The binder, a 126-residue nanobody, covered the C-terminal end of a KTSC domain-containing protein from Actinomycetes, where a short helical turn led through a loop into a strand. This surface offered aromatic rings, charged side chains and exposed backbone. Every gain, loss and unchanged result described here, like every structure, was computed rather than measured.

Target sequence: MRRRAVESSSVRSVGWSDGTLELEYVNGYVYQYLDVPQPTFAALMAASSIGAYVNEHIKPYYDFRES

Starting binder sequence: QVQLQESGGGLVQAGGSLTLSCAVSGLTSNTDRIGWFRQAPGKEREFVAAIYMSDGSTYYTDSVKGRFTISRDNAKNTVFLQMNSLKPEDTAVYYCAALLEFYDDDEGRRVGRHYWGQGTQVTVSS

The two are predicted to dock like this:
Amino acid sequence: MRRRAVESSSVRSVGWSDGTLELEYVNGYVYQYLDVPQPTFAALMAASSIGAYVNEHIKPYYDFRES
Amino acid sequence: QVQLQESGGGLVQAGGSLTLSCAVSGLTSNTDRIGWFRQAPGKEREFVAAIYMSDGSTYYTDSVKGRFTISRDNAKNTVFLQMNSLKPEDTAVYYCAALLEFYDDDEGRRVGRHYWGQGTQVTVSS
């Protein structure tokens, strides 16, 4: 999956494909969040704080797997 | 396998209160947190509140802070959502959910999966 670099203290890059949201954290870990709607991905990319959005709107909602 | 059963939903007037209960069976040490989500008609399911099994810390979405309290009965594997100062916009089906984190042998990696109850309807009339 292709990821785009983002400006965040905790997240290095973000990608989305077919409902899978992929986050690369600055510590090198990569997590995949499952069944994430495209509007949620769009809102994450438009958020004033990507890290805050992830903690409030991604982590609580979606199943995940470590990549 | 963890199973969750919600109760306590119903019809209440604005400004009123309700307590939701979630009976949890099959609770394991792999359970990271138990929480509440809600889904209003025509909307996506949204996070409401969670309690972490490791230290009992709690988390709330902004729209319910100061009105809702999540708690746990230490002896009974029951999680509660006390809802005060209810508003018509709180009308939704409320779901209890547990996030389990474990190593999945078939996937060969660590996963986090939510296990969901069937939901209980809360209706707040104006």

Residues were numbered sequentially along each chain, not by an antibody scheme. In the starting model, the binder's CDR3 ran alongside target Asp63 to Glu66, framework Phe37 and Phe47 rested on target Pro60 and Tyr61, and Arg33 of CDR1 reached target Lys59. Each mutant was made from, and compared with, the best binder so far, called the working design.

The first mutant changed arginine 113, which lay against target Asp63, to lysine. This yielded a binder predicted to be about equivalent to the working design, and it was not kept. Lysine only grazed Asp63, and binder Phe47 lost a backbone hydrogen bond to target Tyr61, suggesting that neither contact was decisive.

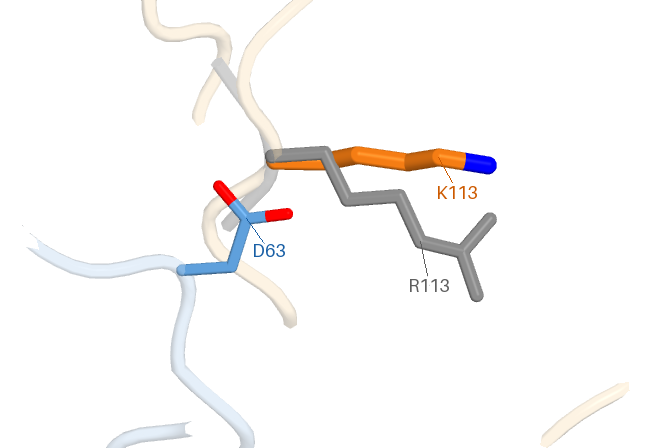
Arginine 113 to lysine beside target Asp63, with the old side chain in gray, the new one in orange and the target in blue. The close-ups each come from a single predicted structure, whose polar contacts are dashed; the discussion ignores those that don't recur across predictions.

Arginine 110, paired backbone to backbone with target Glu66, was changed to asparagine. The variant roughly kept its predicted affinity and was set aside. Asparagine preserved the pairing and added a hydrogen bond and packing with Glu66, while binder Arg45 gained a backbone hydrogen bond to target Tyr61. The main-chain pairing probably mattered more than these additions.

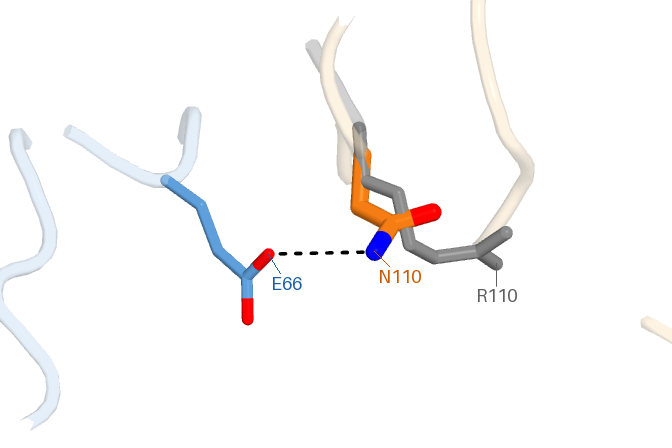
Arginine 110 to asparagine, with target Glu66.

Glutamate 101, which packed against target Phe64, was changed to valine. Predicted affinity went up, and this mutant became the working design. Valine itself only brushed Phe64. Binder Arg110 gained a hydrogen bond to target Tyr31, binder Arg109 shifted its packing from target Arg65 to Glu66, and binder Asp62 came near the like-charged target Glu56. Removing a carboxylate from beside an aromatic ring may have lowered the cost of shedding water there.

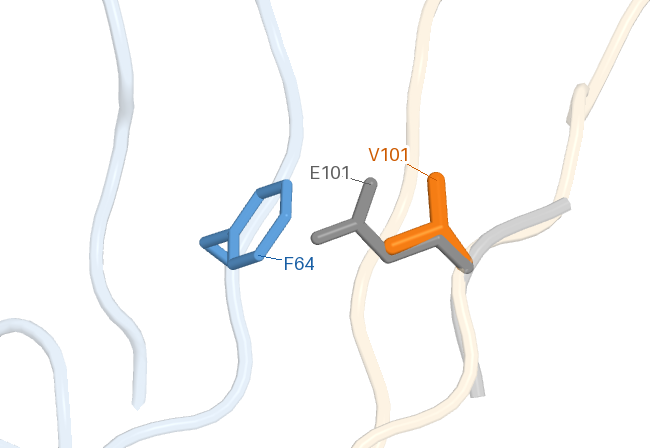
Glutamate 101 to valine, with target Phe64.

Leucine 99, another neighbor of target Phe64, was changed to isoleucine. When binding was modelled, the mutation hurt it severely, and the binder could not be placed reliably. Because the two residues are equally large and similarly nonpolar, shape was the likely cause: isoleucine branches directly beside the backbone.

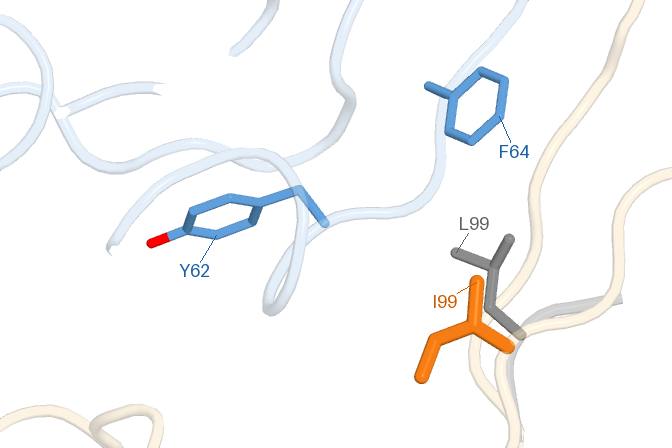
Leucine 99 to isoleucine, with target Tyr62 and Phe64.

A double mutant combined arginine 110 to histidine with histidine 114 to methionine. Arg110 had hydrogen-bonded to target Tyr31 and Glu66. His114 had hydrogen-bonded to target Asp63 and the Pro60 backbone while lying against Tyr61 and Tyr62. The predicted outcome was a large loss, with no dependable bound structure. Methionine cannot reproduce the hydrogen bonds of a histidine ring, a plausible cause, although the mutations were not separated.

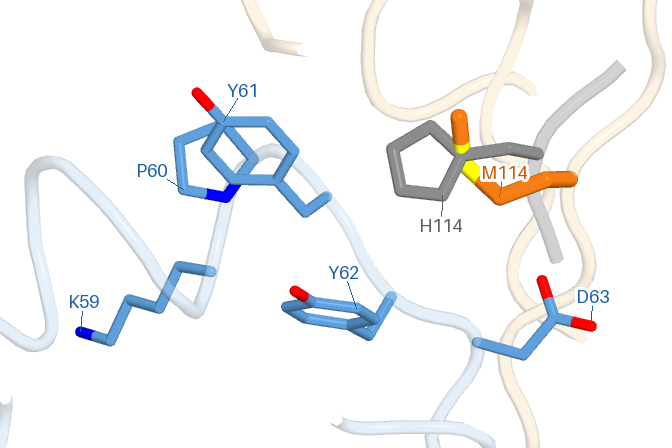
Histidine 114 to methionine, with target Lys59 through Asp63.

Changing leucine 99 to glutamine replaced a nonpolar contact with target Phe64. It yielded a binder predicted to be looser, whose position on the target was uncertain. A polar amide was probably a poorer partner for the phenyl ring.

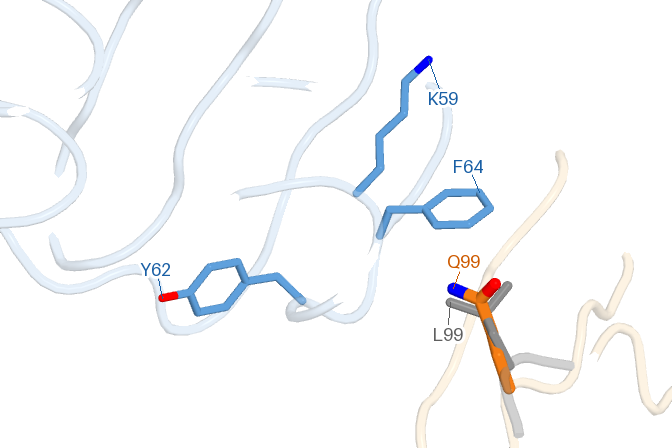
Leucine 99 to glutamine, with target Lys59, Tyr62 and Phe64.

Valine 111, which rested on target Arg65, was changed to glutamine. The variant retained about the same computed affinity and was not adopted. Glutamine still lay against Arg65, and binder Arg110 picked up packing with target Phe64. The contact with Arg65 apparently did not require a hydrophobic side chain.

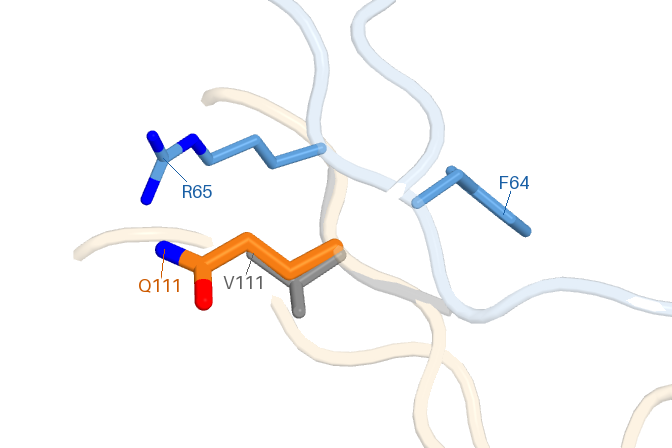
Valine 111 to glutamine, with target Phe64 and Arg65.

Arginine 33 to aspartate was paired with glycine 112 to leucine. Arg33 had hydrogen-bonded to the backbone of target Lys59, and Gly112 had formed a main-chain hydrogen bond with target Phe64. Predicted affinity fell sharply, and no trustworthy complex emerged. Aspartate cannot donate arginine's hydrogen bond, and leucine adds bulk where the backbones met, so either could have been responsible.

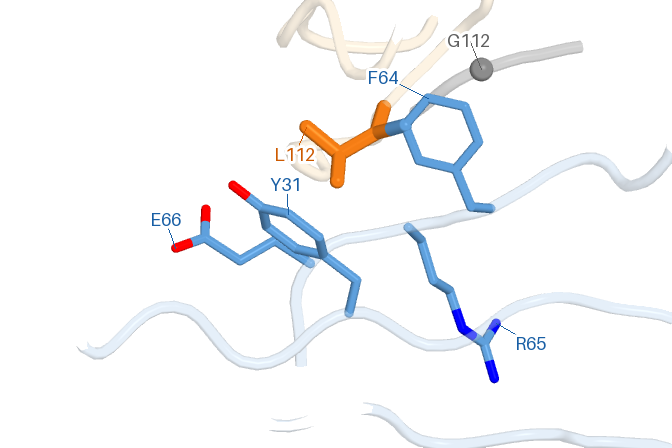
Glycine 112 to leucine, with target Tyr31, Phe64, Arg65 and Glu66.

Glycine 112 to leucine was then evaluated alone, at the same backbone contact with target Phe64. It greatly hurt predicted binding and left the binding mode unresolved. This mutation was therefore damaging by itself, probably because a side chain obstructed the close approach of the chains. The effect of aspartate at binder position 33 remained unknown.

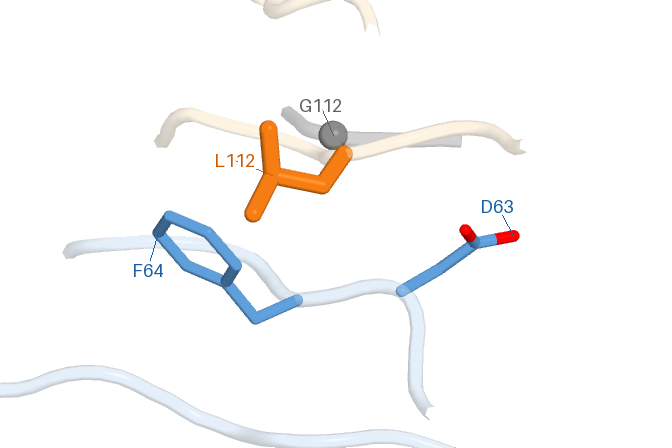
Glycine 112 to leucine, with target Asp63 and Phe64.

Glycine 112 to tyrosine and arginine 113 to asparagine together altered the residues contacting target Phe64 and Asp63, respectively. Against the working design, the computed result was a heavy loss, without a reliable placement. Crowding by the tyrosine ring would agree with the leucine result, though a contribution from Asn113 could not be excluded.

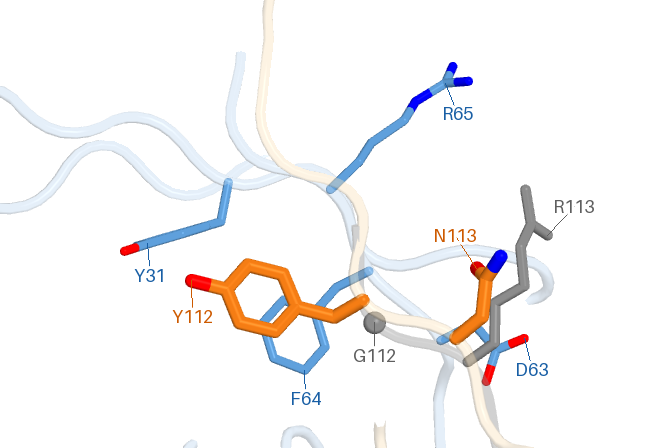
Glycine 112 to tyrosine and arginine 113 to asparagine, with target Tyr31, Asp63, Phe64 and Arg65.

Valine 101 to phenylalanine and valine 111 to isoleucine enlarged a residue that skimmed target Phe64 and one that rested on target Arg65. The pair yielded a binder expected to be much looser, and its contacts could not be assigned. The ring at 101 was the larger change and may not have fitted, but neither mutation was tested alone.

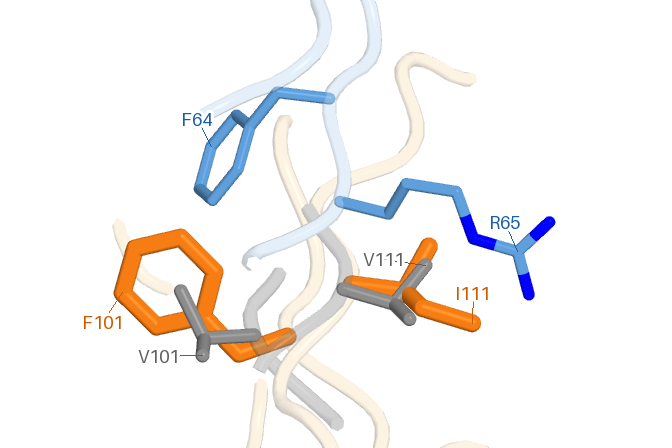
Valine 101 to phenylalanine and valine 111 to isoleucine, with target Phe64 and Arg65.

Arginine 113 to lysine was combined with histidine 114 to tyrosine. Both original residues had touched target Asp63, and His114 had also engaged target Pro60, Tyr61 and Tyr62. The variant lost much of its predicted affinity and had no well-defined bound position. Since Lys113 had been neutral in the starting binder, suspicion fell on tyrosine, which was probably too long to reproduce histidine's hydrogen bonds.

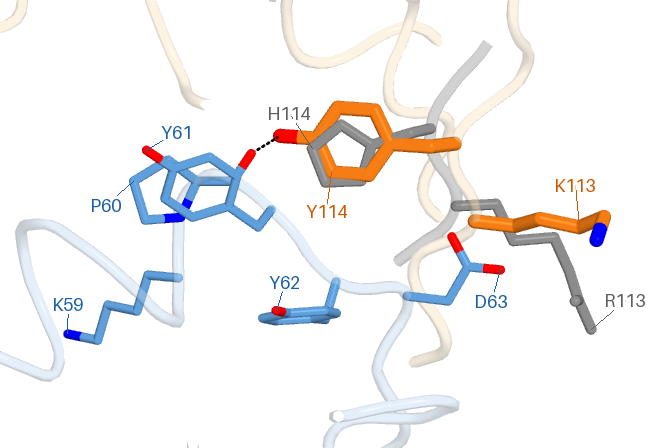
Arginine 113 to lysine and histidine 114 to tyrosine, with target Lys59 through Asp63.

Leucine 99, in contact with target Phe64, was next changed to arginine. Predicted affinity went down, and the modelled complex was too uncertain to interpret. As with glutamine, a polar group seemed ill suited to this aromatic patch.

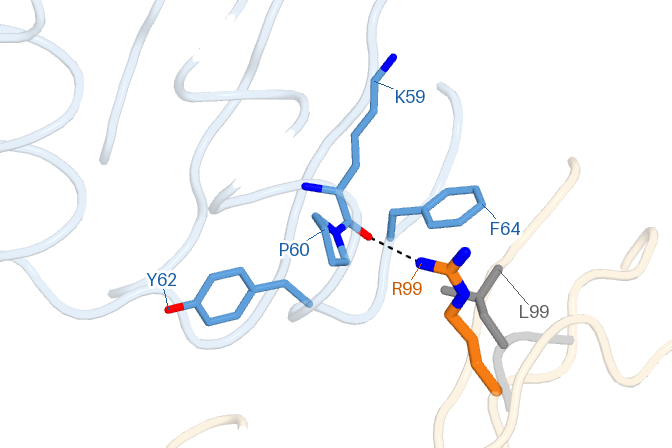
Leucine 99 to arginine, with target Lys59, Pro60, Tyr62 and Phe64.

Arginine 110, hydrogen-bonded to target Tyr31 and through its backbone to target Glu66, was changed to valine. This neither clearly helped nor hurt modelled binding, and arginine was retained. Valine gave up the Tyr31 bond but kept the main-chain pairing and packed against Glu66, while binder Arg109 moved from Glu66 back to target Arg65. As with asparagine, the backbone appeared to do the main work at this position.

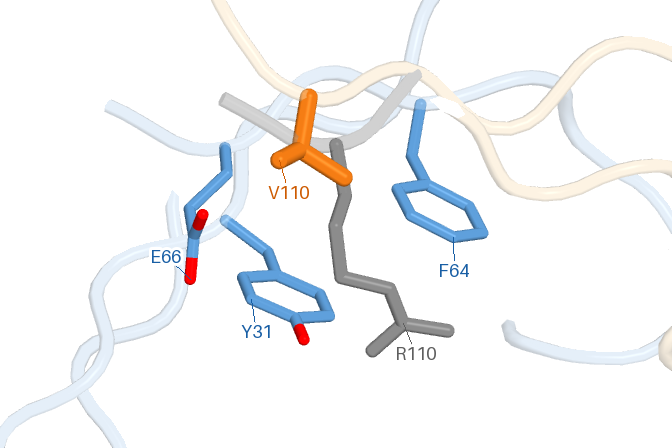
Arginine 110 to valine, with target Tyr31, Phe64 and Glu66.

Glycine 112, the backbone partner of target Phe64, was changed to asparagine. The predicted outcome was a large loss, and no convincing bound arrangement was found. Even a modest polar side chain was thus poorly tolerated, suggesting that the site needed glycine's small size or its backbone flexibility.

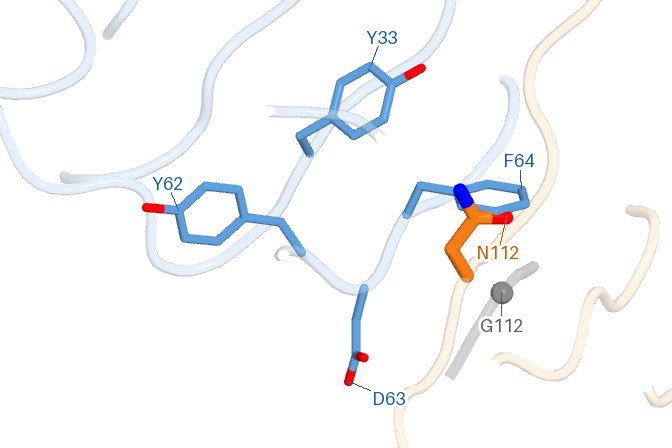
Glycine 112 to asparagine, laid onto the earlier design's pose, with target Tyr33, Tyr62, Asp63 and Phe64.

Valine 111 to alanine shortened the side chain lying on target Arg65. It yielded a binder predicted to be on a par with the working design, which stayed unchanged. Alanine still reached Arg65, so, in line with the glutamine result, this contact seemed to ask little of the side chain.

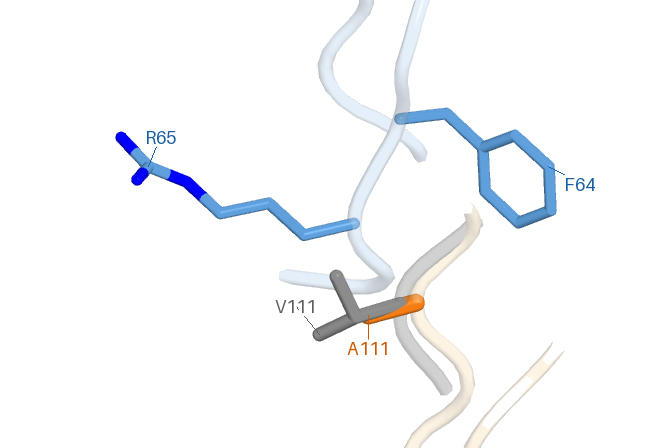
Valine 111 to alanine, with target Phe64 and Arg65.

Leucine 99 to phenylalanine was combined with aspartate 105 to tyrosine. Leu99 had packed against target Phe64, whereas Asp105 had no persistent target contact. The variant gained predicted affinity, and both mutations were carried forward. Phe99 lay against Phe64, which binder Val101 now also met more fully, while Tyr105 found no steady partner on the target. Binder Arg109 moved from target Glu66 to Arg65, and binder Arg110 traded a hydrogen bond to Glu66 for packing while keeping its main-chain pairing. Contact between the aromatic rings was a plausible explanation, but the gain could not be assigned to either mutation alone.

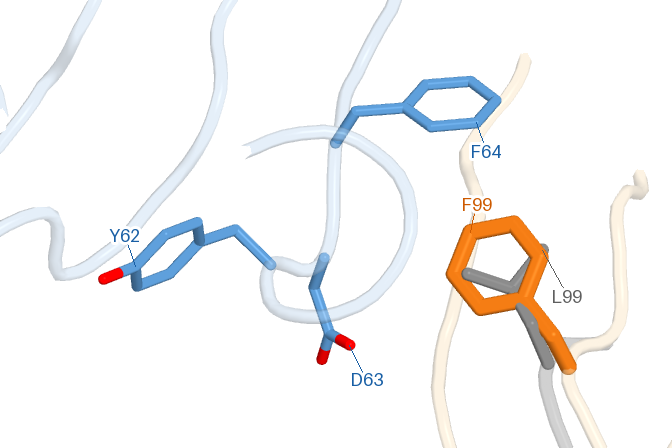
Leucine 99 to phenylalanine, with target Tyr62, Asp63 and Phe64.

Arginine 33 to leucine was tested with glutamate 107 to aspartate. Arg33 had bonded to the backbone of target Lys59, and Glu107 had made only glancing contact with target Arg65. Computed affinity dropped steeply, and the binder could not be positioned with confidence. Loss of the arginine hydrogen bond was a reasonable guess, although the shorter acid might also have disturbed CDR3.

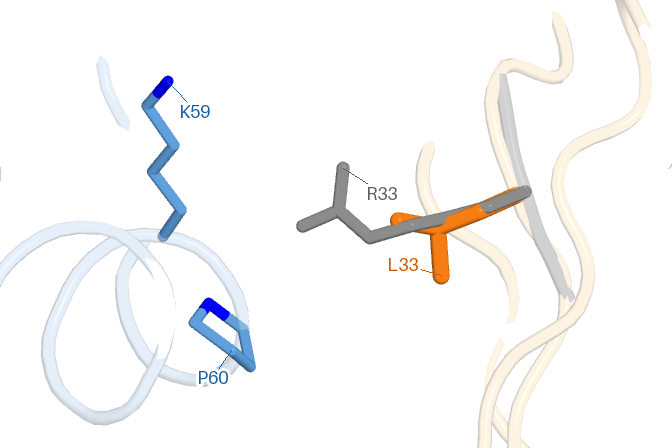
Arginine 33 to leucine, laid onto the earlier design's pose, with target Lys59 and Pro60.

Asparagine 30, a CDR1 residue with no lasting target contact, was changed to serine. The mutation helped predicted binding and was kept. Serine likewise made no steady contact, and binder Phe37 lost its packing with target Pro60. The contacts did not explain the improvement.

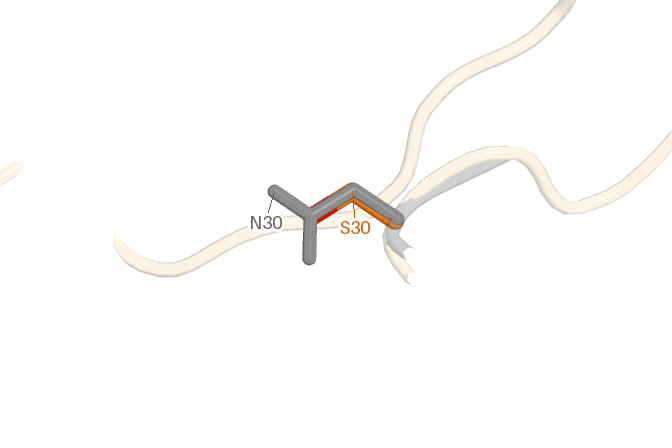
Asparagine 30 to serine, with no target residue close enough to be drawn.

The best design overall carried asparagine 30 to serine, leucine 99 to phenylalanine, glutamate 101 to valine and aspartate 105 to tyrosine. It was predicted to bind far better than the starting binder, although confidence in its modelled interface was only moderate.

Final binder sequence: QVQLQESGGGLVQAGGSLTLSCAVSGLTSSTDRIGWFRQAPGKEREFVAAIYMSDGSTYYTDSVKGRFTISRDNAKNTVFLQMNSLKPEDTAVYYCAAFLVFYDYDEGRRVGRHYWGQGTQVTVSS

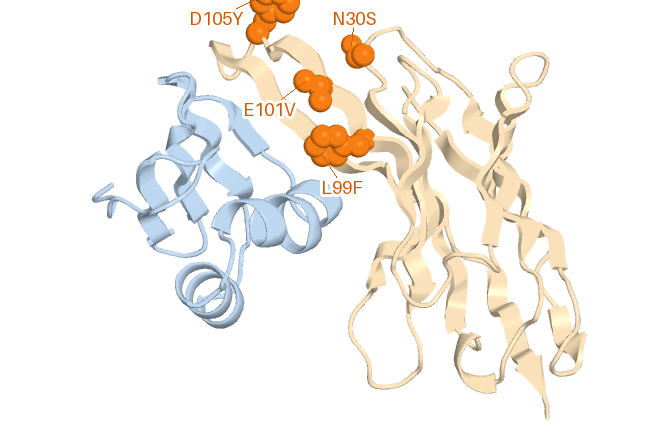
The whole final complex, with the target in pale blue, the binder in pale orange and the side chains that differ from the start as orange spheres.

Taken together, the predictions favored a binder whose CDR3 paired its backbone with the target strand, through position 110 at target Glu66 and position 112 at target Phe64. They strongly preferred glycine at 112. Beside target Phe64 they favored nonpolar side chains of suitable shape: leucine or phenylalanine at binder position 99, the latter tested only with Tyr105, and valine over glutamate at 101. Serine was preferred at binder position 30 for no evident structural reason.

Around the target's helical turn, the favored models kept binder Phe37 and Phe47 on target Tyr61, binder Arg33 bonded to the target Lys59 backbone, and binder His114 bonded to target Pro60 and Asp63. Every mutant that replaced Arg33 or His114 fared far worse, though each carried a second mutation. Binder positions 110, 111 and 113 accepted the single mutations tried, without benefit. The predictions argued against any side chain at 112, against polar, charged or beta-branched residues at 99, against enlarging 101 and 111 together and, more tentatively, against giving up the hydrogen-bonding side chains of Arg33 and His114.